The starting design is a nanobody set against the rRNA maturation RNase YbeY from Lentisphaerota, with all three CDRs and part of the framework in contact.

Target sequence: MKILLHKSPHAPALRQRRQLLALLRRAQQLLAGENSCERGVLQVVLLGRQEMAALNGLHLQHQGATDVITYDFRNGPEPEMFLDEDCVMAEIYLCPEVAAEVSGKYQQSRSRELILYALHGLLHLYGEDDLTLEDRASMRAAEERLLSALAQEFDLDAVAAF

Starting nanobody: QVQLVESGGGLVQAGGSLRLSCAASGSIFGEVTVGWYRQAPGKQRELVAAISISGSTNYADSVKGRFTLSRDNAKNTVYLQMNSLKPEDTAVYYCNVMSPNGYWGQGTQVTVSS

Predicted structure:
């Protein structure tokens, strides 16, 4: 998928937006292989805390902001509507303010934490899940493999800094 | 709290037109894809049109060429222009974010008489 990055005016500005986009494109290549090209657009969206809380309430009927929401139109009720090259086929919503809070608790950079949220969303689009204990373990192993590979090419502490 | 309010439905003869509106409180509509859904009596709710953040639109085959989505982010509103209406377009029309799992507005009734 072509990856587009959008930031709400209510979300903090990224210091290295182009580097984050390059990282996400590289992550997709690692997951799909370089010969595997899906048509369509992946829209990655940075939301403010209150916007994320509103979306989380509408989407999942949960209260408050969460770290990531992933939506795959290809698995929805009308998948044939989303076959064009320019069609948005999937969305990943991220909340940088949640990344800042969580990273403070674990003494990790907010950049690395936000990257992890984006990779979590990508892994869902490539068939990983986290509903059972076994699925959660598989997801975390895949996250660590991706982070390790990307760390060889990108500064994970700077690429998604804000 | 976000509330989604549909309006603009009514009774119209086949071949006629209606314009539906979807308004939301808050800024979230400018930051998400919005879908129009419909539900006819005794049928499942179906997605008929979607508009992305950038204004890119997608349509179900049953409405393609007859329905047009647009958005006005300054007014926090999405519009569905429905032309060349057919009796099978009769339904309650809803707007929402994509793949909602719980919250739906009251919708707006569209009735197309033959």
């Amino acid at each position: 998928m072509k990856i587009l990055l959008h930031k709400s005016p209510h979300a903090p500005a990224l210091r290295q937006r182009r580097q984050l986009l390059a990282l996400l494109r590289r992550a997709q290549q690692l997951l799909a292989g370089e010969n595997s090209c899906e048509r369509g657009v992946l829209q990655v969206v940075l939301l403010g805390r209150q916007e994320m809380a509103a979306l989380n309430g509408l989407h999942l009927q949960h209260q408050g902001a969460t770290d990531v929401i992933t939506y795959d139109f290809r698995n929805g009720p009308e998948p044939e509507m989303f076959l064009d090259e320019d069609c948005v086929m999937a969305e990943i919503y991220l909340c940088p303010e949640v990344a800042a809070e969580v990273s403070g608790k674990y003494q990790q950079s907010r950049s690395r934490e936000l990257i992890l949220y984006a990779l979590h969303g990508l892994l869902h689009l490539y068939g990983e899940d986290d509903l059972t204990l076994e699925d959660r373990a598989s997801m975390r192993a895949a996250e660590e493999r991706l982070l390790s590979a990307l760390a060889q090419e990108f500064d994970l502490d700077a690429v998604a800094a804000f | 709290q976000v509330q989604l309010v549909e309006s603009g439905g009514g009774l119209v003869q086949a071949g006629g037109s209606l314009r539906l509106s979807c308004a939301a409180s808050g800024s979230i509509f400018g930051e998400v894809t919005v879908g129009w859904y419909r539900q006819a009596p005794g049928k499942q709710r179906e997605l008929v049109a979607a508009i992305s953040i950038s204004g890119s639109t997608n349509y179900a085959d049953s409405v393609k060429g007859r329905f047009t989505l647009s958005r006005d982010n300054a007014k926090n509103t999405v519009y569905l222009q429905m032309n060349s209406l057919k009796p099978e377009d009769t339904a309650v029309y809803y707007c929402n974010v994509m793949s909602p799992n719980g919250y739906w507005g009251q919708g707006t009734q569209v009735t197309v008489s033959s």

Numbering runs sequentially along each chain, not by an antibody scheme. All structures and effects on binding here are computed rather than measured.

CDR1 reaches the target's H6, E51, E91 and Y93. CDR2 lies against target H6, Q43 and V45 and, with the framework, against M81 and F82. CDR3 meets target L55, L58, Y71 and F73. Each trial is compared with the reference, the best design so far, and every substitution is in the nanobody.

Trial 1 changes S to A at position 52 and I to D at position 53. S52 grazes target V88, while I53 rests against target H6, Q43 and V45. The result is a large predicted loss, and the complex cannot be modelled reliably. Burying a charge where a hydrophobic side chain sat may be costly, although the substitutions are not tested separately.

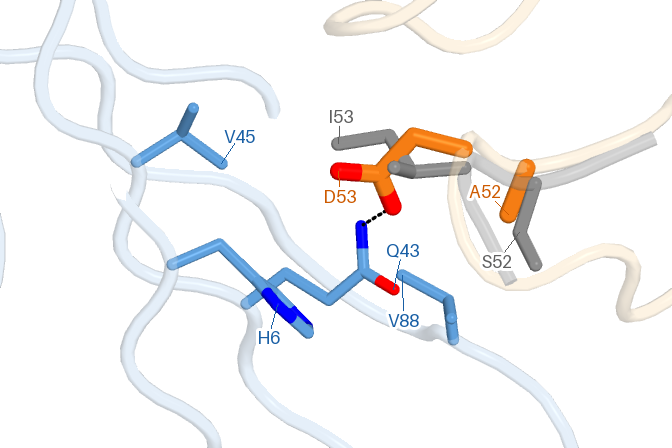
S to A at 52 and I to D at 53 near target H6, Q43, V45 and V88, with old side chains gray, new ones orange and target residues blue. These views use one predicted model apiece and draw its polar contacts as dashes; the text counts only contacts that most of the models share.

Trial 2 changes M to W at position 98, where methionine touches target F73 and F82. The modelled interface deteriorates. Tryptophan keeps F73, reaches Y71, G76 and P77, and hydrogen-bonds to Y71 through its backbone, but it leaves F82. The rigid ring may fit this aromatic patch poorly despite its wider reach.

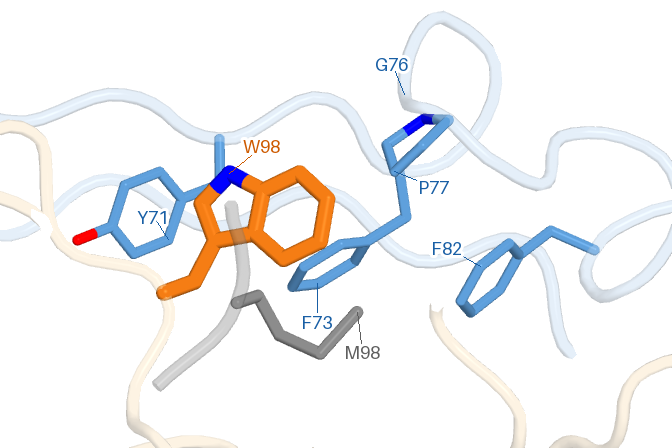
M to W at 98, with target Y71, F73, G76, P77 and F82.

Trial 3 changes N to S at position 96, which only brushes target L58. Predicted binding is essentially unchanged, and the reference stays. Serine makes no lasting contact, and although nanobody N58 loses its hydrogen bond to target M81 and A60 its contact there, position 96 appears peripheral.

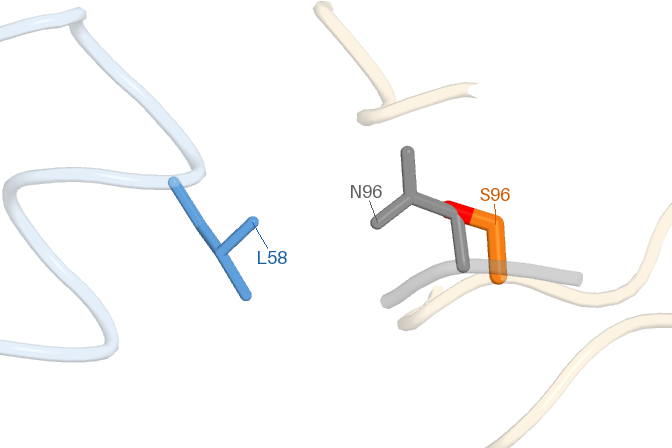
N to S at 96, beside target L58.

Trial 4 changes I to L at position 28, T to W at position 33 and I to V at position 53. I28 touches target E51, T33 touches target F73 and hydrogen-bonds to E91, and I53 covers target H6, Q43 and V45. The variant is predicted to bind far worse, with no dependable placement on the target. Tryptophan cannot reproduce threonine's hydroxyl and may crowd the site, but the cause is not isolated.

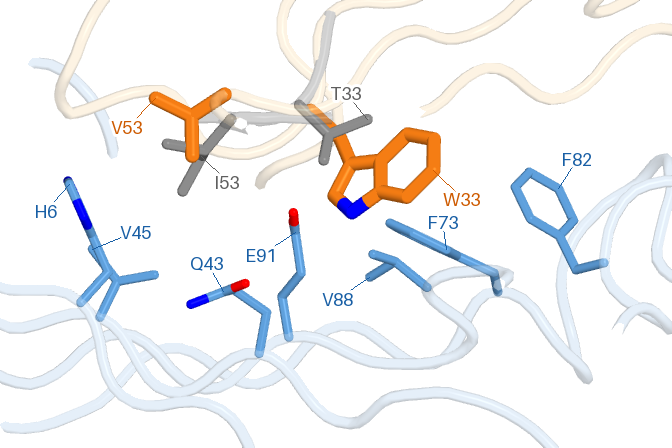
T to W at 33 and I to V at 53, overlaid on the reference pose near target H6, Q43, V45, F73 and E91.

Trial 5 changes only I to L at position 28, next to target E51. This is a predicted gain, and the variant becomes the reference. Leucine keeps E51 and adds A54 and L55 on the same helix, while nanobody G102 gains a backbone-to-backbone hydrogen bond with target L58. Branching farther from the backbone probably lets leucine settle against the helix. By itself, then, it does not explain trial 4.

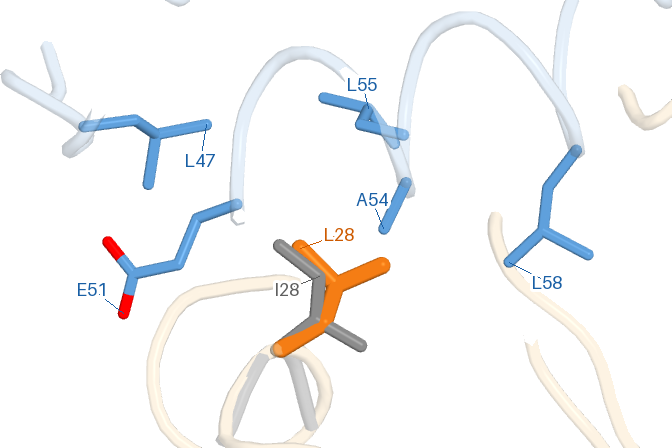
I to L at 28, with target E51, A54 and L55.

Trial 6 changes V to A at position 97 and G to S at position 102. V97 sits against target L55 and L58, and G102 has its backbone bond to L58. The modelled interface is about as good as before, so neither is kept. Alanine nearly loses both leucines, while serine retains the backbone bond and adds hydrogen bonds to target Q61. The effects may cancel.

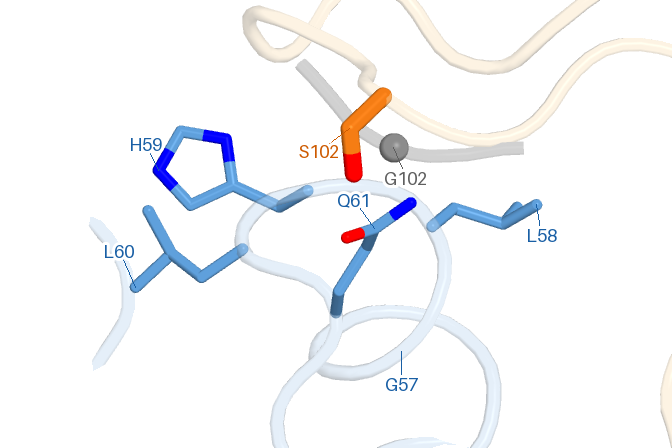
G to S at 102, with target L58, H59, L60 and Q61.

Trial 7 changes L to Y at position 28 and G to D at position 102, residues that respectively touch target E51, A54 and L55 and bond to the backbone of target L58. The pair is expected to reduce affinity. Tyrosine retains only A54, and aspartate merely skims target H59, without the backbone bond. The ring may sit badly on the helix, though either substitution could be responsible.

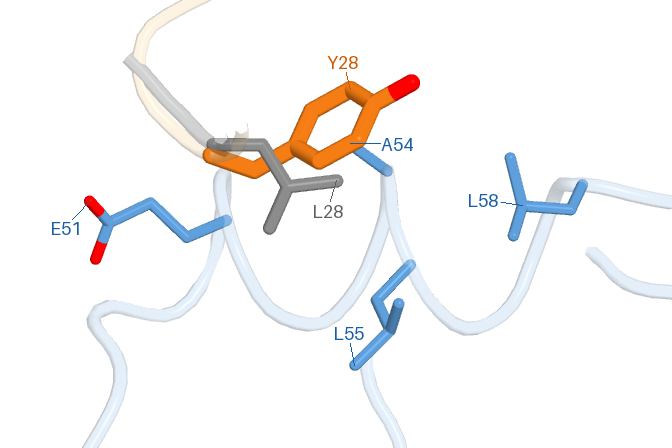
L to Y at 28, with target E51, A54, L55 and L58.

Trial 8 changes V to Y at position 97, which lies against target L55 and L58. It brings a predicted loss. Tyrosine keeps L58 but gives up L55, suggesting that a compact side chain fits these leucines more easily than a long, polar-tipped ring.

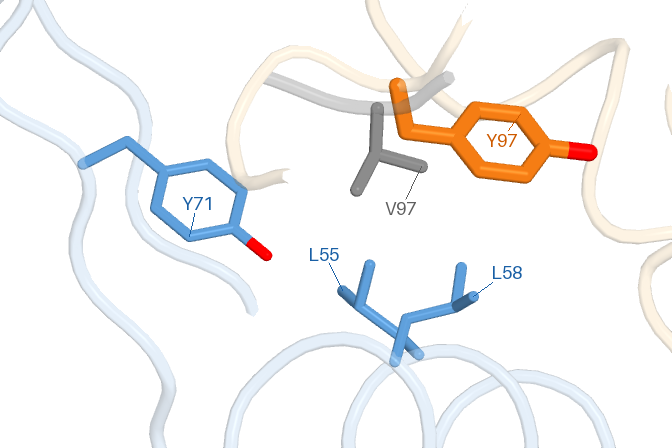
V to Y at 97, with target L55, L58 and Y71.

Trial 9 changes S to Y at position 27, L to F at position 28 and Y to W at position 103. S27 hydrogen-bonds to target E51, L28 touches target E51, A54 and L55, and Y103 touches target L58. The modelled interface deteriorates sharply. Y27 reaches target H10 and hydrogen-bonds to Q50, and W103 keeps L58, but F28 misses A54 and nanobody G102 loses its backbone bond. Together, the larger side chains may disturb the seating on the helix.

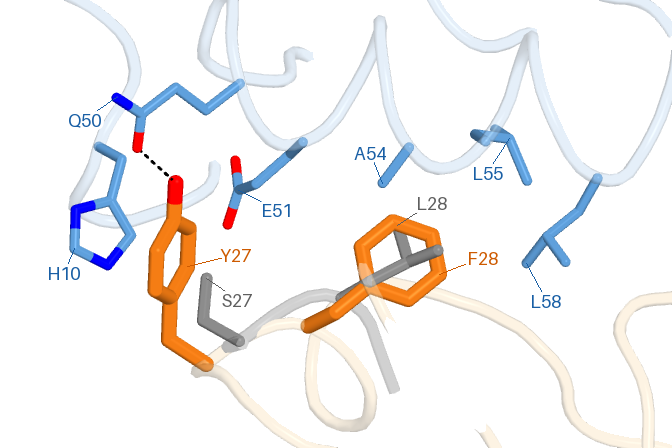
S to Y at 27 and L to F at 28, with target H10, Q50, E51, A54 and L55.

Trial 10 changes L to A at position 28, I to V at position 53 and N to D at position 58. L28 lies on the target helix and I53 by target H6 and Q43, while N58 touches target F82 and hydrogen-bonds to the backbone of M81. The variant is expected to reduce affinity greatly, and its placement is uncertain. Trimming hydrophobic side chains and removing an amide hydrogen-bond donor could all contribute.

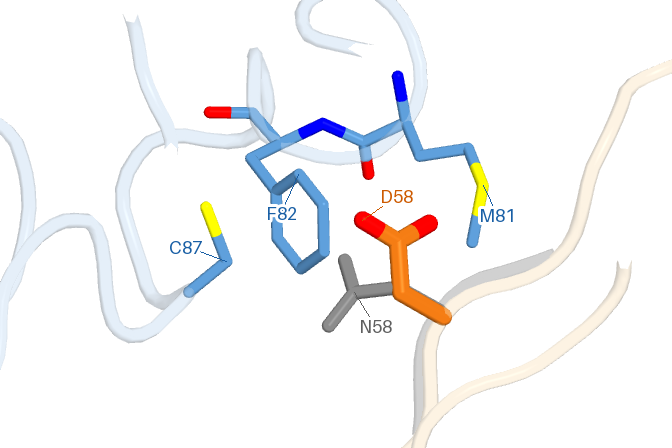
N to D at 58, overlaid on the reference pose with target M81, F82 and C87.

Trial 11 changes N to Q at position 58, M to V at position 98 and G to D at position 102. N58 meets target M81 and F82, M98 meets target Y71, F73 and F82, and G102 bonds to the backbone of target L58. The modelled interface improves, and all three enter the reference. Q58 trades its hydrogen bond for contact along M81, F82 and C87, while V98 keeps only F73. D102 preserves the backbone bond, nestles against target H59 and L60, and hydrogen-bonds to the L60 backbone. That may anchor CDR3, but credit cannot be divided, and the same aspartate made no such bonds in trial 7.

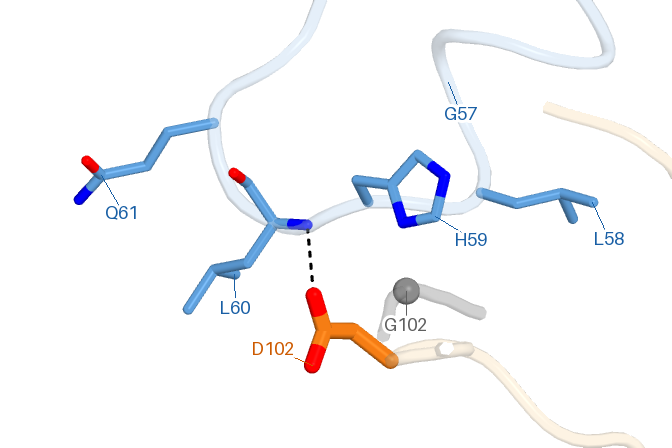
G to D at 102, with target L58, H59, L60 and Q61.

Trial 12 changes E to D at position 31 and V to R at position 98. E31 hydrogen-bonds to target H6 and touches target S8 and L47, close to the like-charged E51, while V98 touches target F73. A large predicted loss follows. D31 adds a hydrogen bond to S8 but leaves L47 and remains near E51. R98 reaches target F82 and the V88 backbone, while nanobody T33 and A50 lose target F73 and F82 respectively. Arginine may intrude on the aromatic patch, although the shorter acid could also matter.

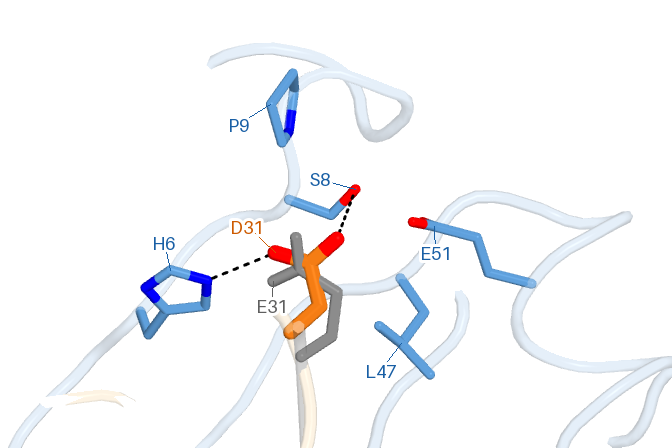
E to D at 31, with target H6, S8, L47 and E51.

Trial 13 changes I to L at position 53 and S to G at position 99. I53 touches target H6 and Q43, and S99 touches target Y71. The variant is predicted to bind better and becomes the reference. Leucine keeps the same partners and glycine hardly reaches Y71. Elsewhere, nanobody S52 meets target V88, V97 regains target L55, and Y103 forms a backbone bond with target L58. The benefit may therefore be indirect, perhaps from a more flexible CDR3.

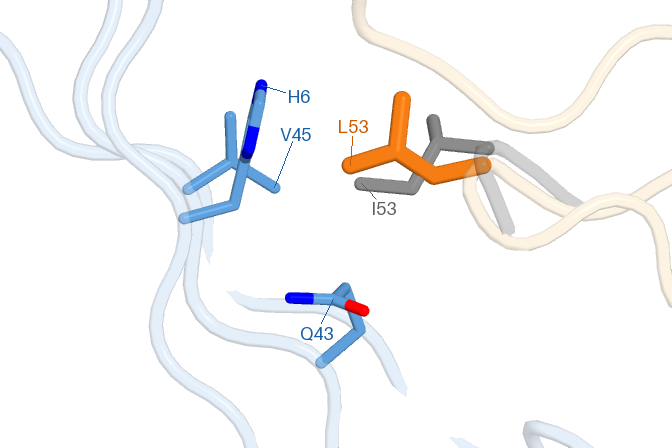
I to L at 53, with target H6, Q43 and V45.

Trial 14 changes G to T at position 99, which grazes target Y71, and D to M at position 102, which is hydrogen-bonded to the backbone at target L58 and L60. Predicted binding is far worse. Threonine finds no stable partner, methionine only brushes L58, and nanobody P100 loses its hold on target H59. A stiffer loop, the missing carboxylate, or both may release this part of CDR3.

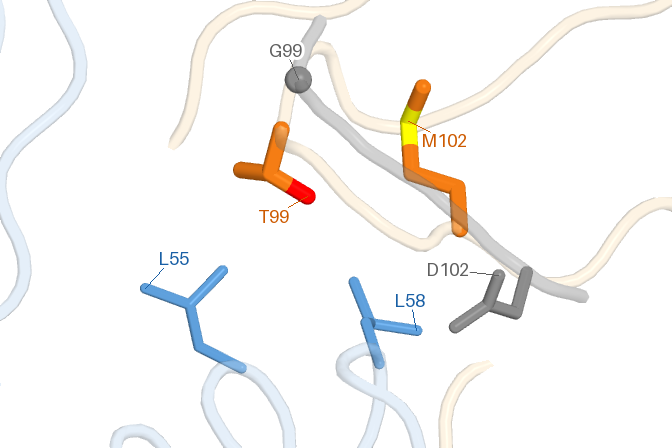
G to T at 99 and D to M at 102 near target L55 and L58, with the reference nanobody overlaid on the variant's pose.

Trial 15 changes L to H at position 53, against target H6 and Q43, and D to Y at position 102, against target L58, H59 and L60. The combination is expected to reduce affinity. Histidine adds a hydrogen bond to Q43, but nanobody S52 leaves target V88. Tyrosine keeps the L58 backbone bond and reaches Q61, giving up H59 and L60. The new contacts apparently do not repay those lost.

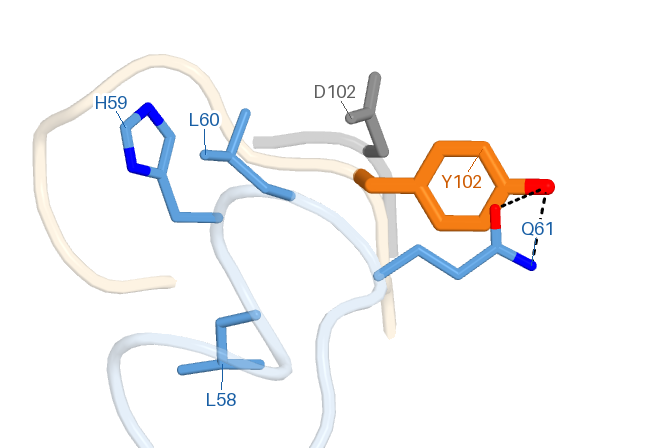
D to Y at 102, with target L58, H59, L60 and Q61.

Trial 16 changes L to F at position 53, again beside target H6 and Q43. The modelled interface deteriorates. Phenylalanine keeps both and adds V45, yet nanobody S52 again loses target V88. A ring here may nudge CDR2 out of place.

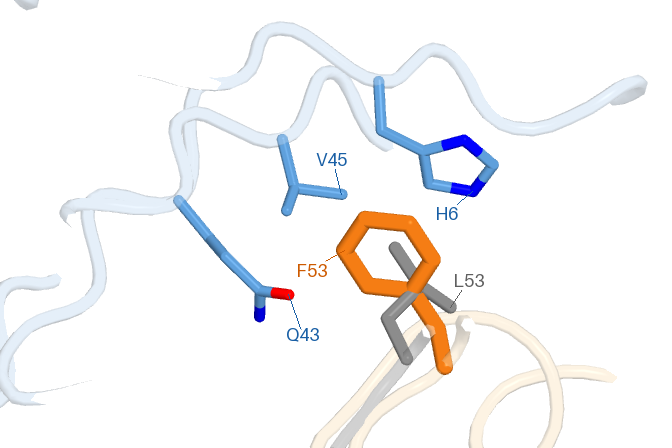
L to F at 53, with target H6, Q43 and V45.

The best design overall is that of trial 13, carrying L28, L53, Q58, V98, G99 and D102. It is predicted to bind far better than the start, and its interface is modelled with confidence.

Final nanobody: QVQLVESGGGLVQAGGSLRLSCAASGSLFGEVTVGWYRQAPGKQRELVAAISLSGSTQYADSVKGRFTLSRDNAKNTVYLQMNSLKPEDTAVYYCNVVGPNDYWGQGTQVTVSS

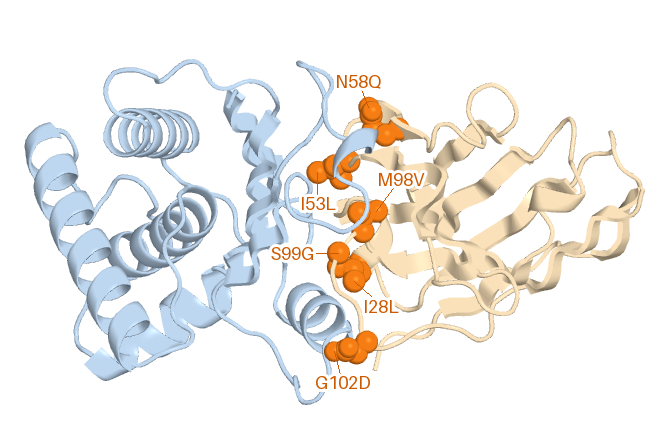
The final complex, with the target pale blue, the nanobody pale orange and the substituted side chains as orange spheres.

For this target, the predictions favor modest aliphatic side chains: leucine at nanobody position 28 and valine at 97 against the E51 to L58 helix, leucine at 53 against H6 and Q43, and valine at 98 against F73. Of these, only the gain from L28 is shown by a lone substitution.

Around them, the favored design places Q58 along target M81, F82 and C87, and retains hydrogen bonds from E31 to target H6 and from T33 to target E91. Its CDR3 has glycine at 99 and aspartate at 102, with P100, D102 and Y103 hydrogen-bonding to the target's L58 to L60 stretch.

The predictions argue most directly against large aromatics at 53, 97 and 98. Combined substitutions also caution against rings at 28 and 33, shortened side chains at 28 and 53, charge at 53 or 98, and bulky replacements for D102.